Substitutions in a minibinder against an S1 motif domain-containing protein

The target is an S1 motif domain-containing protein from a viral metagenome.

Target sequence: MKLVSPYRNIKQNARISIEPYHMNSDIKNNMKIILKKKMEKKCNKIGYIDEVYRIVEYSDGFMPPENLNGNAIYDITFHCKICMPVVNSIIIGQIRVINQELIVAIHGPIMIFIPKENVDTNIWNISDGYINKISNIKLILGDHIKIKISDNRVNQNDNQIKSIGKLQETATTDEINNFFGNKCIANSKIHHDLPEISDNENSDSNFIL

Starting binder: QSDEELEKRAKKYGKVLFKQLMKEAGAESKFSDEELEFHLDIISFLFYLLMKKAKGKMSVEEIFKKIYKKFKDLFKNQ

Predicted complex (target, then binder):
Amino acid sequence: MKLVSPYRNIKQNARISIEPYHMNSDIKNNMKIILKKKMEKKCNKIGYIDEVYRIVEYSDGFMPPENLNGNAIYDITFHCKICMPVVNSIIIGQIRVINQELIVAIHGPIMIFIPKENVDTNIWNISDGYINKISNIKLILGDHIKIKISDNRVNQNDNQIKSIGKLQETATTDEINNFFGNKCIANSKIHHDLPEISDNENSDSNFIL
Amino acid sequence: QSDEELEKRAKKYGKVLFKQLMKEAGAESKFSDEELEFHLDIISFLFYLLMKKAKGKMSVEEIFKKIYKKFKDLFKNQ
């Protein structure tokens, strides 16, 4: 099973409203500032926008007749880094909640829910916590675990992605370092790893509560 | 009926459930605002998932009771 970074560099389109005092020779930079304030560290339907890098291009401004404040509407294309986990991929999360019914793990803006029904009891003894039957490792708060993503929920303007996952194994130190080890998010591997699916229209519905 | 409307309703009911769980655990003053918001998100999302799975076959009260019984001790070890 292959670890897949949930981060991707992509281009997106947006429509923004620009106030008259920002319509000057520095308009491209003004657009970027406005776009970052509105969209950075928030979800849209494609994923969580971690960083807006730059405006790639923009339309002529349009001032609809009903727009009484004098603002112009611009169609823009911008380059950004998004976070969106791929269904059926494996990611590493750090445990923030662990009890008899549920594990919740975090990876950046991703909150991953692992109900106990998503734990394979052939691999894990769940009588007293979560103990791997082979390694005899007991999971505790703060541990890094590998999680297979079953489903994602992304809402406009949320500051987190909510995911459902299936517990795999503990992450080894090497796996953690490789998954997080290129701390520079602009690493060329991340830039060239385009996801095959960008939305979760066919998400796994096998959620167990 | 939409997932957005369902999730909004779930946040409302999850907030009520979360307050009850915190009061009964005696934990209301033990957590920072960030910790409280984190746990509220968890409970609200669990409410949403149950409401979605039930597809209207369970009342909100039944869902509330199910989550409450399942997670009443959630915060006692925090």

All structures here, and every rise or fall in binding, are computed predictions that no measurement has checked.

The first candidate, binder substitution E7->T, scores about level with the starting design, which remains the baseline. On helix 1, E7 forms a salt bridge with target R153 and a hydrogen bond to target N155, but sits near the target's like-charged D158. Threonine only hydrogen-bonds to R153, and binder D3 loses its bridge to that residue. Less repulsion may offset the lost attraction.

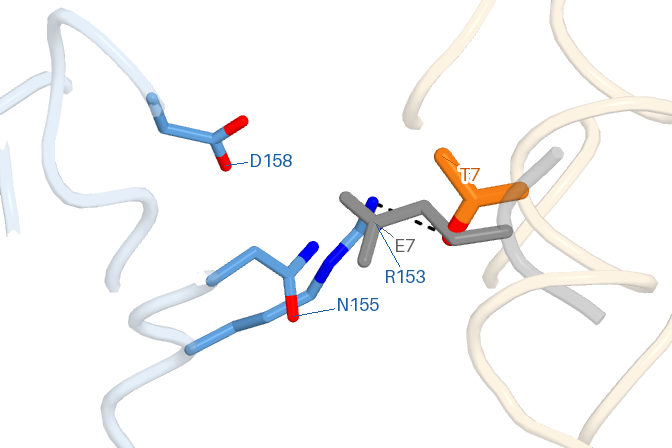
E7->T, with the old side chain gray, the new one orange, and target R153, N155 and D158 blue. Here and below, any dashes link polar atoms that lie close in one sampled model; the text goes by what most predictions agree on, which may be fewer bonds.

D41->Y, on helix 2, underperforms in silico and is dropped. The aspartate only grazes target M111, Q160 and K162. With tyrosine the binder cannot be placed reliably, so there are no new contacts to explain the loss.

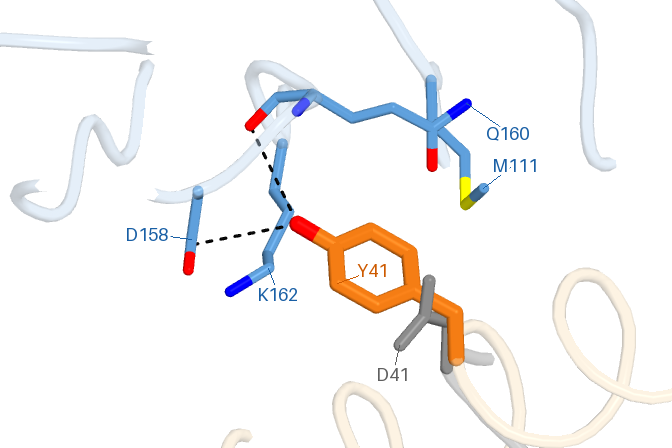
D41->Y with target M111, D158, Q160 and K162.

With L49->I, also on helix 2, computed binding goes up. Leucine rests against target I164, while isoleucine reaches target F113 and P115 too. The binder shifts, bringing its F45 onto I164 and its K52 into a salt bridge with target D151, though its D3 and F38 lose contacts. Branching nearer the backbone seems to suit this hydrophobic patch. This becomes the baseline.

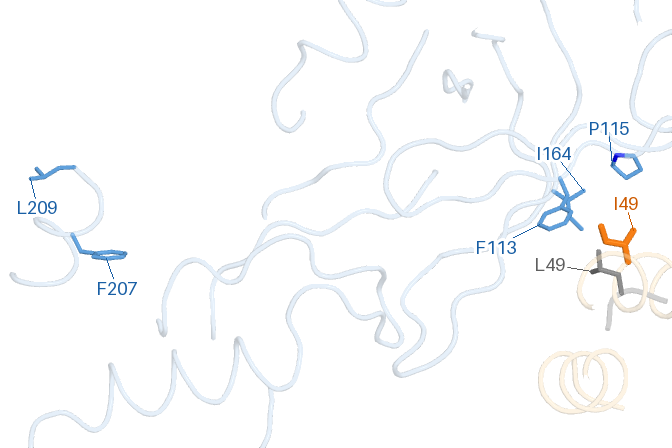
L49->I with target residues including F113, P115 and I164.

D41->Y + I42->V is inferior by the score, and neither substitution is kept. Binder position 41 trades packing on target K162 for target M111, while valine touches target V104 and F113 just as isoleucine does. Removing an acid beside a lysine is a plausible cost, consistent with D41->Y alone.

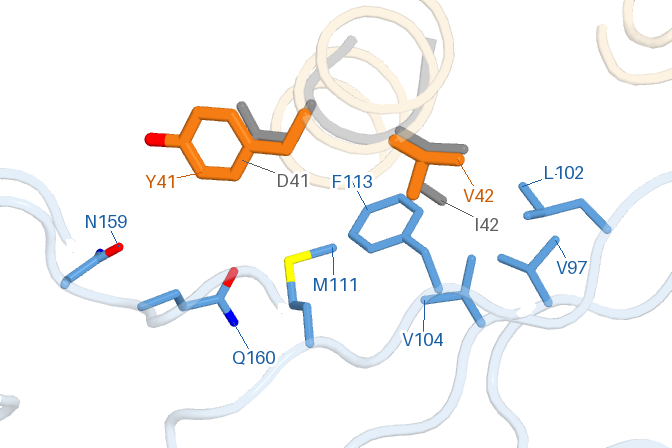
D41->Y + I42->V with target residues including V104, M111 and F113.

For I42->N + Y48->F, computed binding goes down sharply, and the baseline stands. Beforehand, binder I42 lies on target V104 and F113, and binder Y48 on target R153; afterwards there is no trustworthy pose. A polar amide would suit that greasy strand surface poorly, although this pair does not separate the two effects.

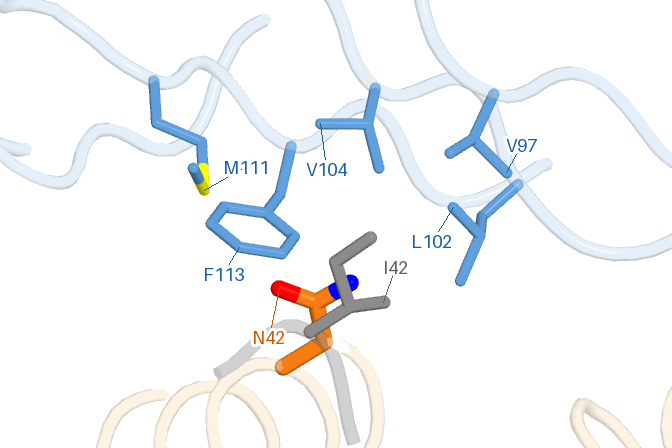
I42->N with target V97, L102, V104, M111 and F113.

F18->D + K52->R outperforms the baseline in silico, and both are carried forward. Binder position 18, on helix 1, has no consistent target contact with either residue. Arginine at 52 keeps the salt bridge to target D151, and its guanidinium group may pair better with the carboxylate. Elsewhere, binder D41 gains target M111 and binder F71 gains target L102, while binder I49 leaves target P115. Neither substitution can take sole credit.

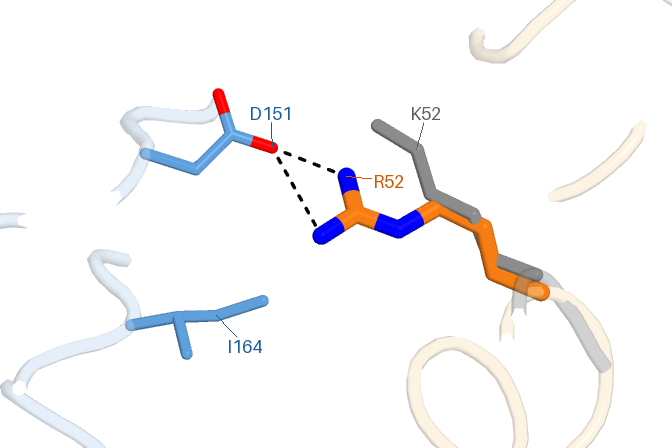
K52->R with target D151 and I164.

I42->V + K66->R is superior by the score and becomes the baseline. Binder position 42 moves its packing from target F113 to V104. On helix 3, K66 has no lasting partner, whereas arginine bridges to target E101 and E117, despite the target's positive K116 nearby. Binder D41 gains a bridge to target K162, and binder K70 loses one to E101. The new charge pairing and the smaller hydrophobe could both contribute.

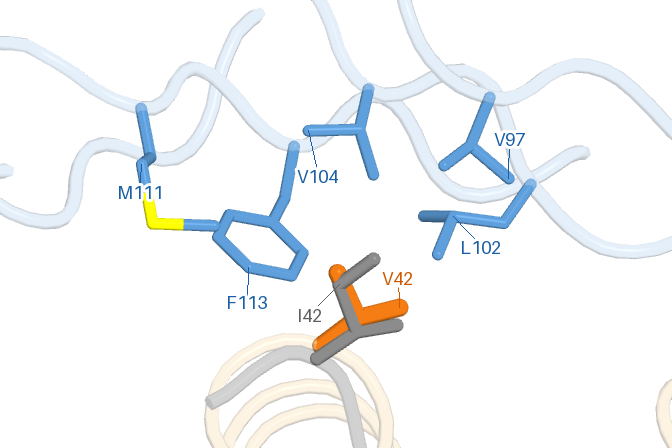
I42->V with target V97, L102, V104, M111 and F113.

K70->M leaves computed binding essentially unchanged and is not adopted. On helix 3, the lysine hydrogen-bonds to target Q100 and leans on target E101. Methionine retains only the E101 contact, which suggests that the amino group adds little overall.

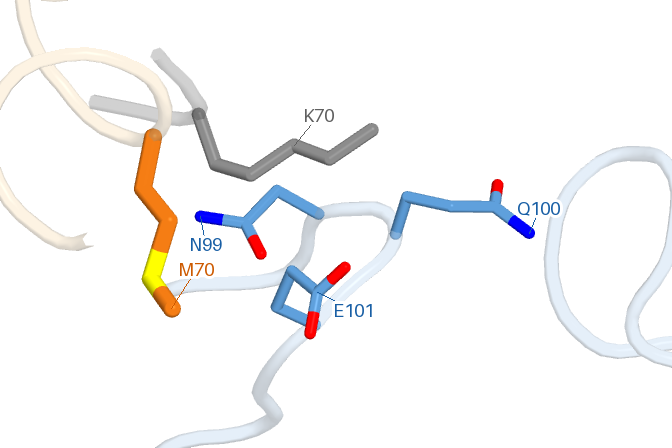
K70->M with target N99, Q100 and E101.

Computed binding goes up with E4->D + L46->T + Y48->F, and all three join the baseline. Binder E4 hardly meets target R153, but the shorter aspartate forms a salt bridge with it. Threonine keeps leucine's contact with target L102, and phenylalanine lies against R153 as tyrosine does, so the hydroxyl looks dispensable. Binder F38 also gains target I106, binder L50 gains target E101, and binder K70 gains a backbone hydrogen bond with target N99. The new bridge is an appealing explanation, but it is not tested alone.

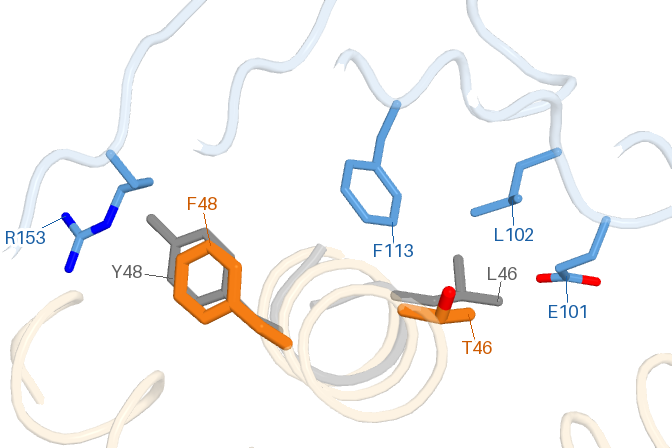
L46->T + Y48->F with target E101, L102, F113 and R153.

Q1->P + K70->M + K76->Q roughly ties with the baseline in silico and is set aside. Binder positions 1 and 76 lie in terminal loops, without stable target contacts before or after. Methionine gives up target Q100 but preserves the packing on target E101 and the backbone bond with target N99, again suggesting that position 70 can do without its charge.

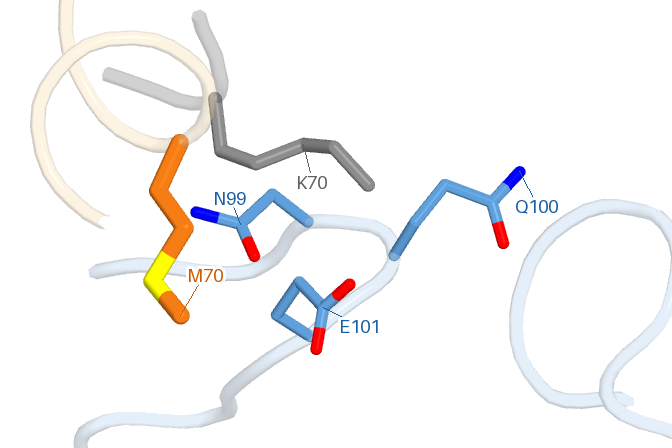
K70->M beside target N99, Q100 and E101.

E7->N + F45->D is far inferior by the score and is discarded. In the baseline, binder F45 nestles among target F113, R153, K162 and I164, while binder E7 pairs with R153 and N155. The candidate yields no dependable pose. Replacing a central aromatic ring with a small charged group probably sacrifices packing and carries a desolvation cost, and neutralizing position 7 may add to that.

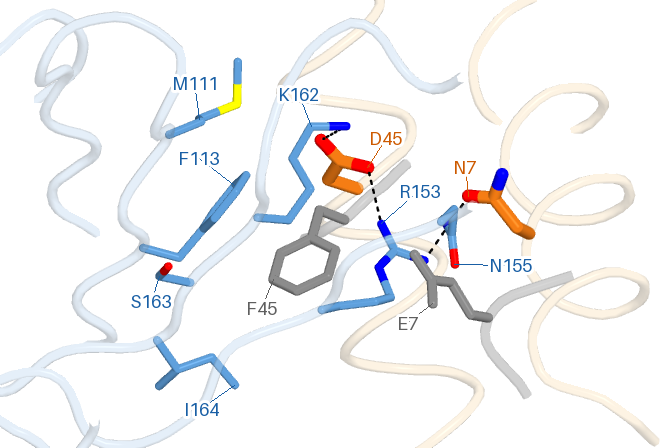
E7->N + F45->D with target residues including F113, R153, N155, K162 and I164.

E35->K + I63->L underperforms in silico, so the baseline holds. Neither binder position, on helices 2 and 3 respectively, steadily touches the target in either form. Yet binder T46, I49 and L50 lose their respective contacts with target L102, P115 and E101. The effect looks indirect, and the contacts do not reveal its cause.

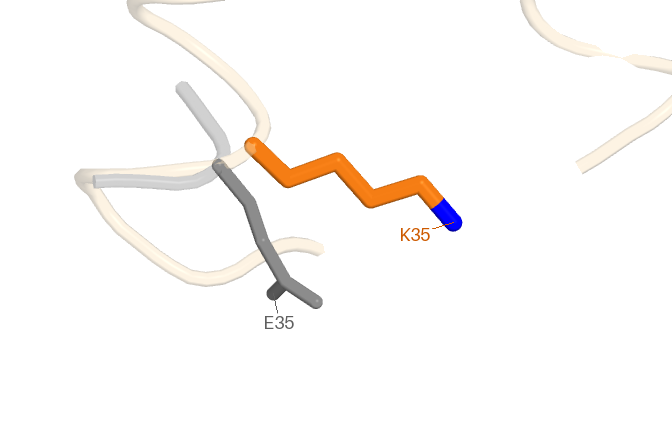
E35->K, with no target residue near enough to draw.

With V42->A + F48->Y + L50->A, computed binding goes down a long way, and none is retained. Alanine at 42 loses target V104 and only brushes target M111 and F113, while alanine at 50 loses target E101. Binder R66 and F71 also lose interactions with E101. Tyrosine at 48 still lies on target R153, so the shortened hydrophobic side chains are the likelier cause.

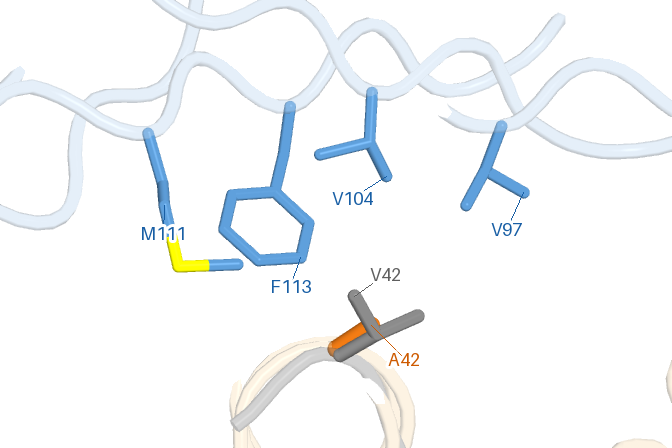
V42->A with target V97, V104, M111 and F113.

F38->Y + I49->L + L50->K scores as inferior to the baseline and is dropped. Tyrosine keeps target I106 and M111 but loses R96 and V97, and leucine loses target P115. Lysine at 50 makes a salt bridge to target E101, but binder R66 loses its own. The candidate appears to exchange one bridge for another while giving up packing.

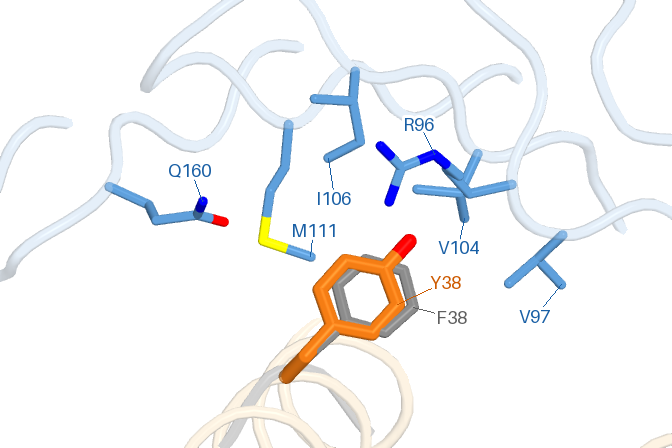
F38->Y with target residues including R96, V97, I106 and M111.

V42->I + R52->K, which restores two starting residues, underperforms in silico and is not kept. Isoleucine sits on target M111 instead of V104, lysine scarcely reaches target D151, and binder F38 loses target V97. This supports valine and arginine together in this background, without showing which matters more.

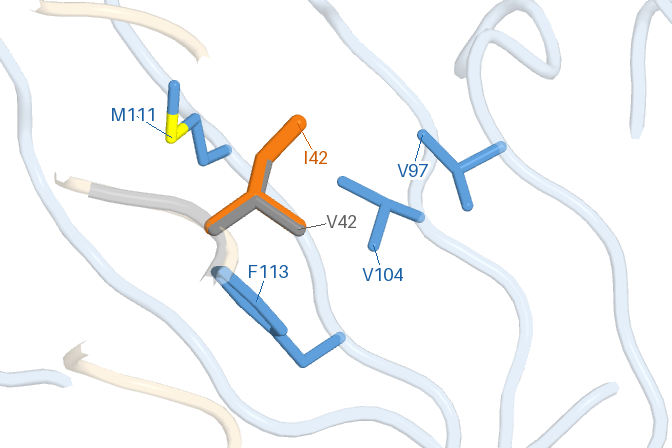
V42->I, with the old binder laid onto the new pose, and target V97, V104, M111 and F113.

For I67->V, computed binding goes down, and isoleucine stays. This helix 3 position has no regular target contact either way, but binder T46 comes off target L102, and binder L50 and R66 lose their packing and salt bridge with target E101, which binder K70 now bridges. Isoleucine may support the internal packing that positions these residues.

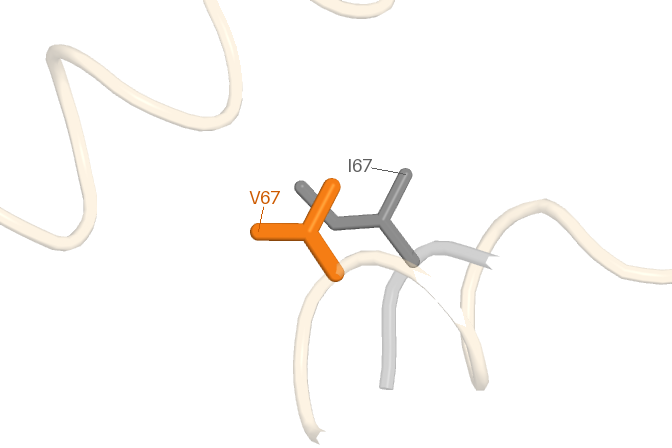
I67->V, with no target residue close enough to show.

The best design overall carries E4->D + F18->D + I42->V + L46->T + Y48->F + L49->I + K52->R + K66->R. It far outperforms the start in silico, and its interface is predicted with confidence.

Final binder: QSDDELEKRAKKYGKVLDKQLMKEAGAESKFSDEELEFHLDVISFTFFILMRKAKGKMSVEEIFKRIYKKFKDLFKNQ

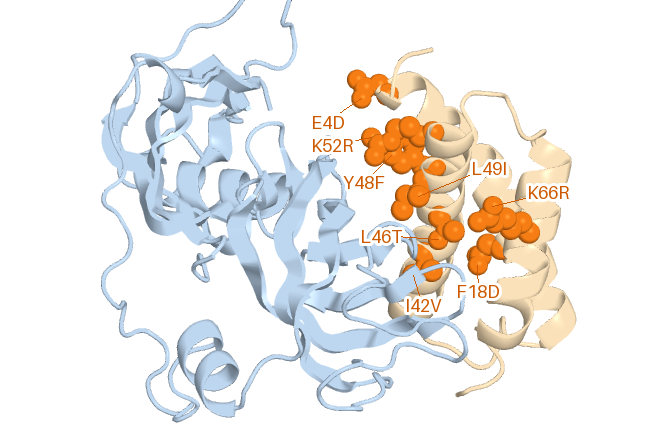
The final complex, with the target pale blue, the binder pale orange, and side chains that differ from the start as orange spheres.

The predictions favor a binder that lays the hydrophobic face of helix 2 across the target's strands. That means phenylalanine at binder 38 against target R96, V97, I106 and M111, phenylalanine at 45 against target F113 and I164, and an aromatic ring at 48 on target R153. Beta-branched side chains fit alongside them: valine at 42 on target V104, threonine at 46 on target L102, and isoleucine at 49 on target F113, P115 and I164. Of the adopted substitutions, only L49->I is shown to help on its own.

Around that patch, the predictions favor complementary charges: acids at binder 4 and 7 for target R153, aspartate at 41 for target K162, and arginines at 52 and 66 for target D151 and E101. Binder position 7 also tolerates threonine, and 70 tolerates methionine. They disfavor tyrosine at binder 41 and trimming binder I67, even though it has no steady target contact. The largest predicted losses come from combinations that put a polar or charged group at binder 42 or 45, or cut 42 and 50 down to alanine, so those are the first changes to avoid.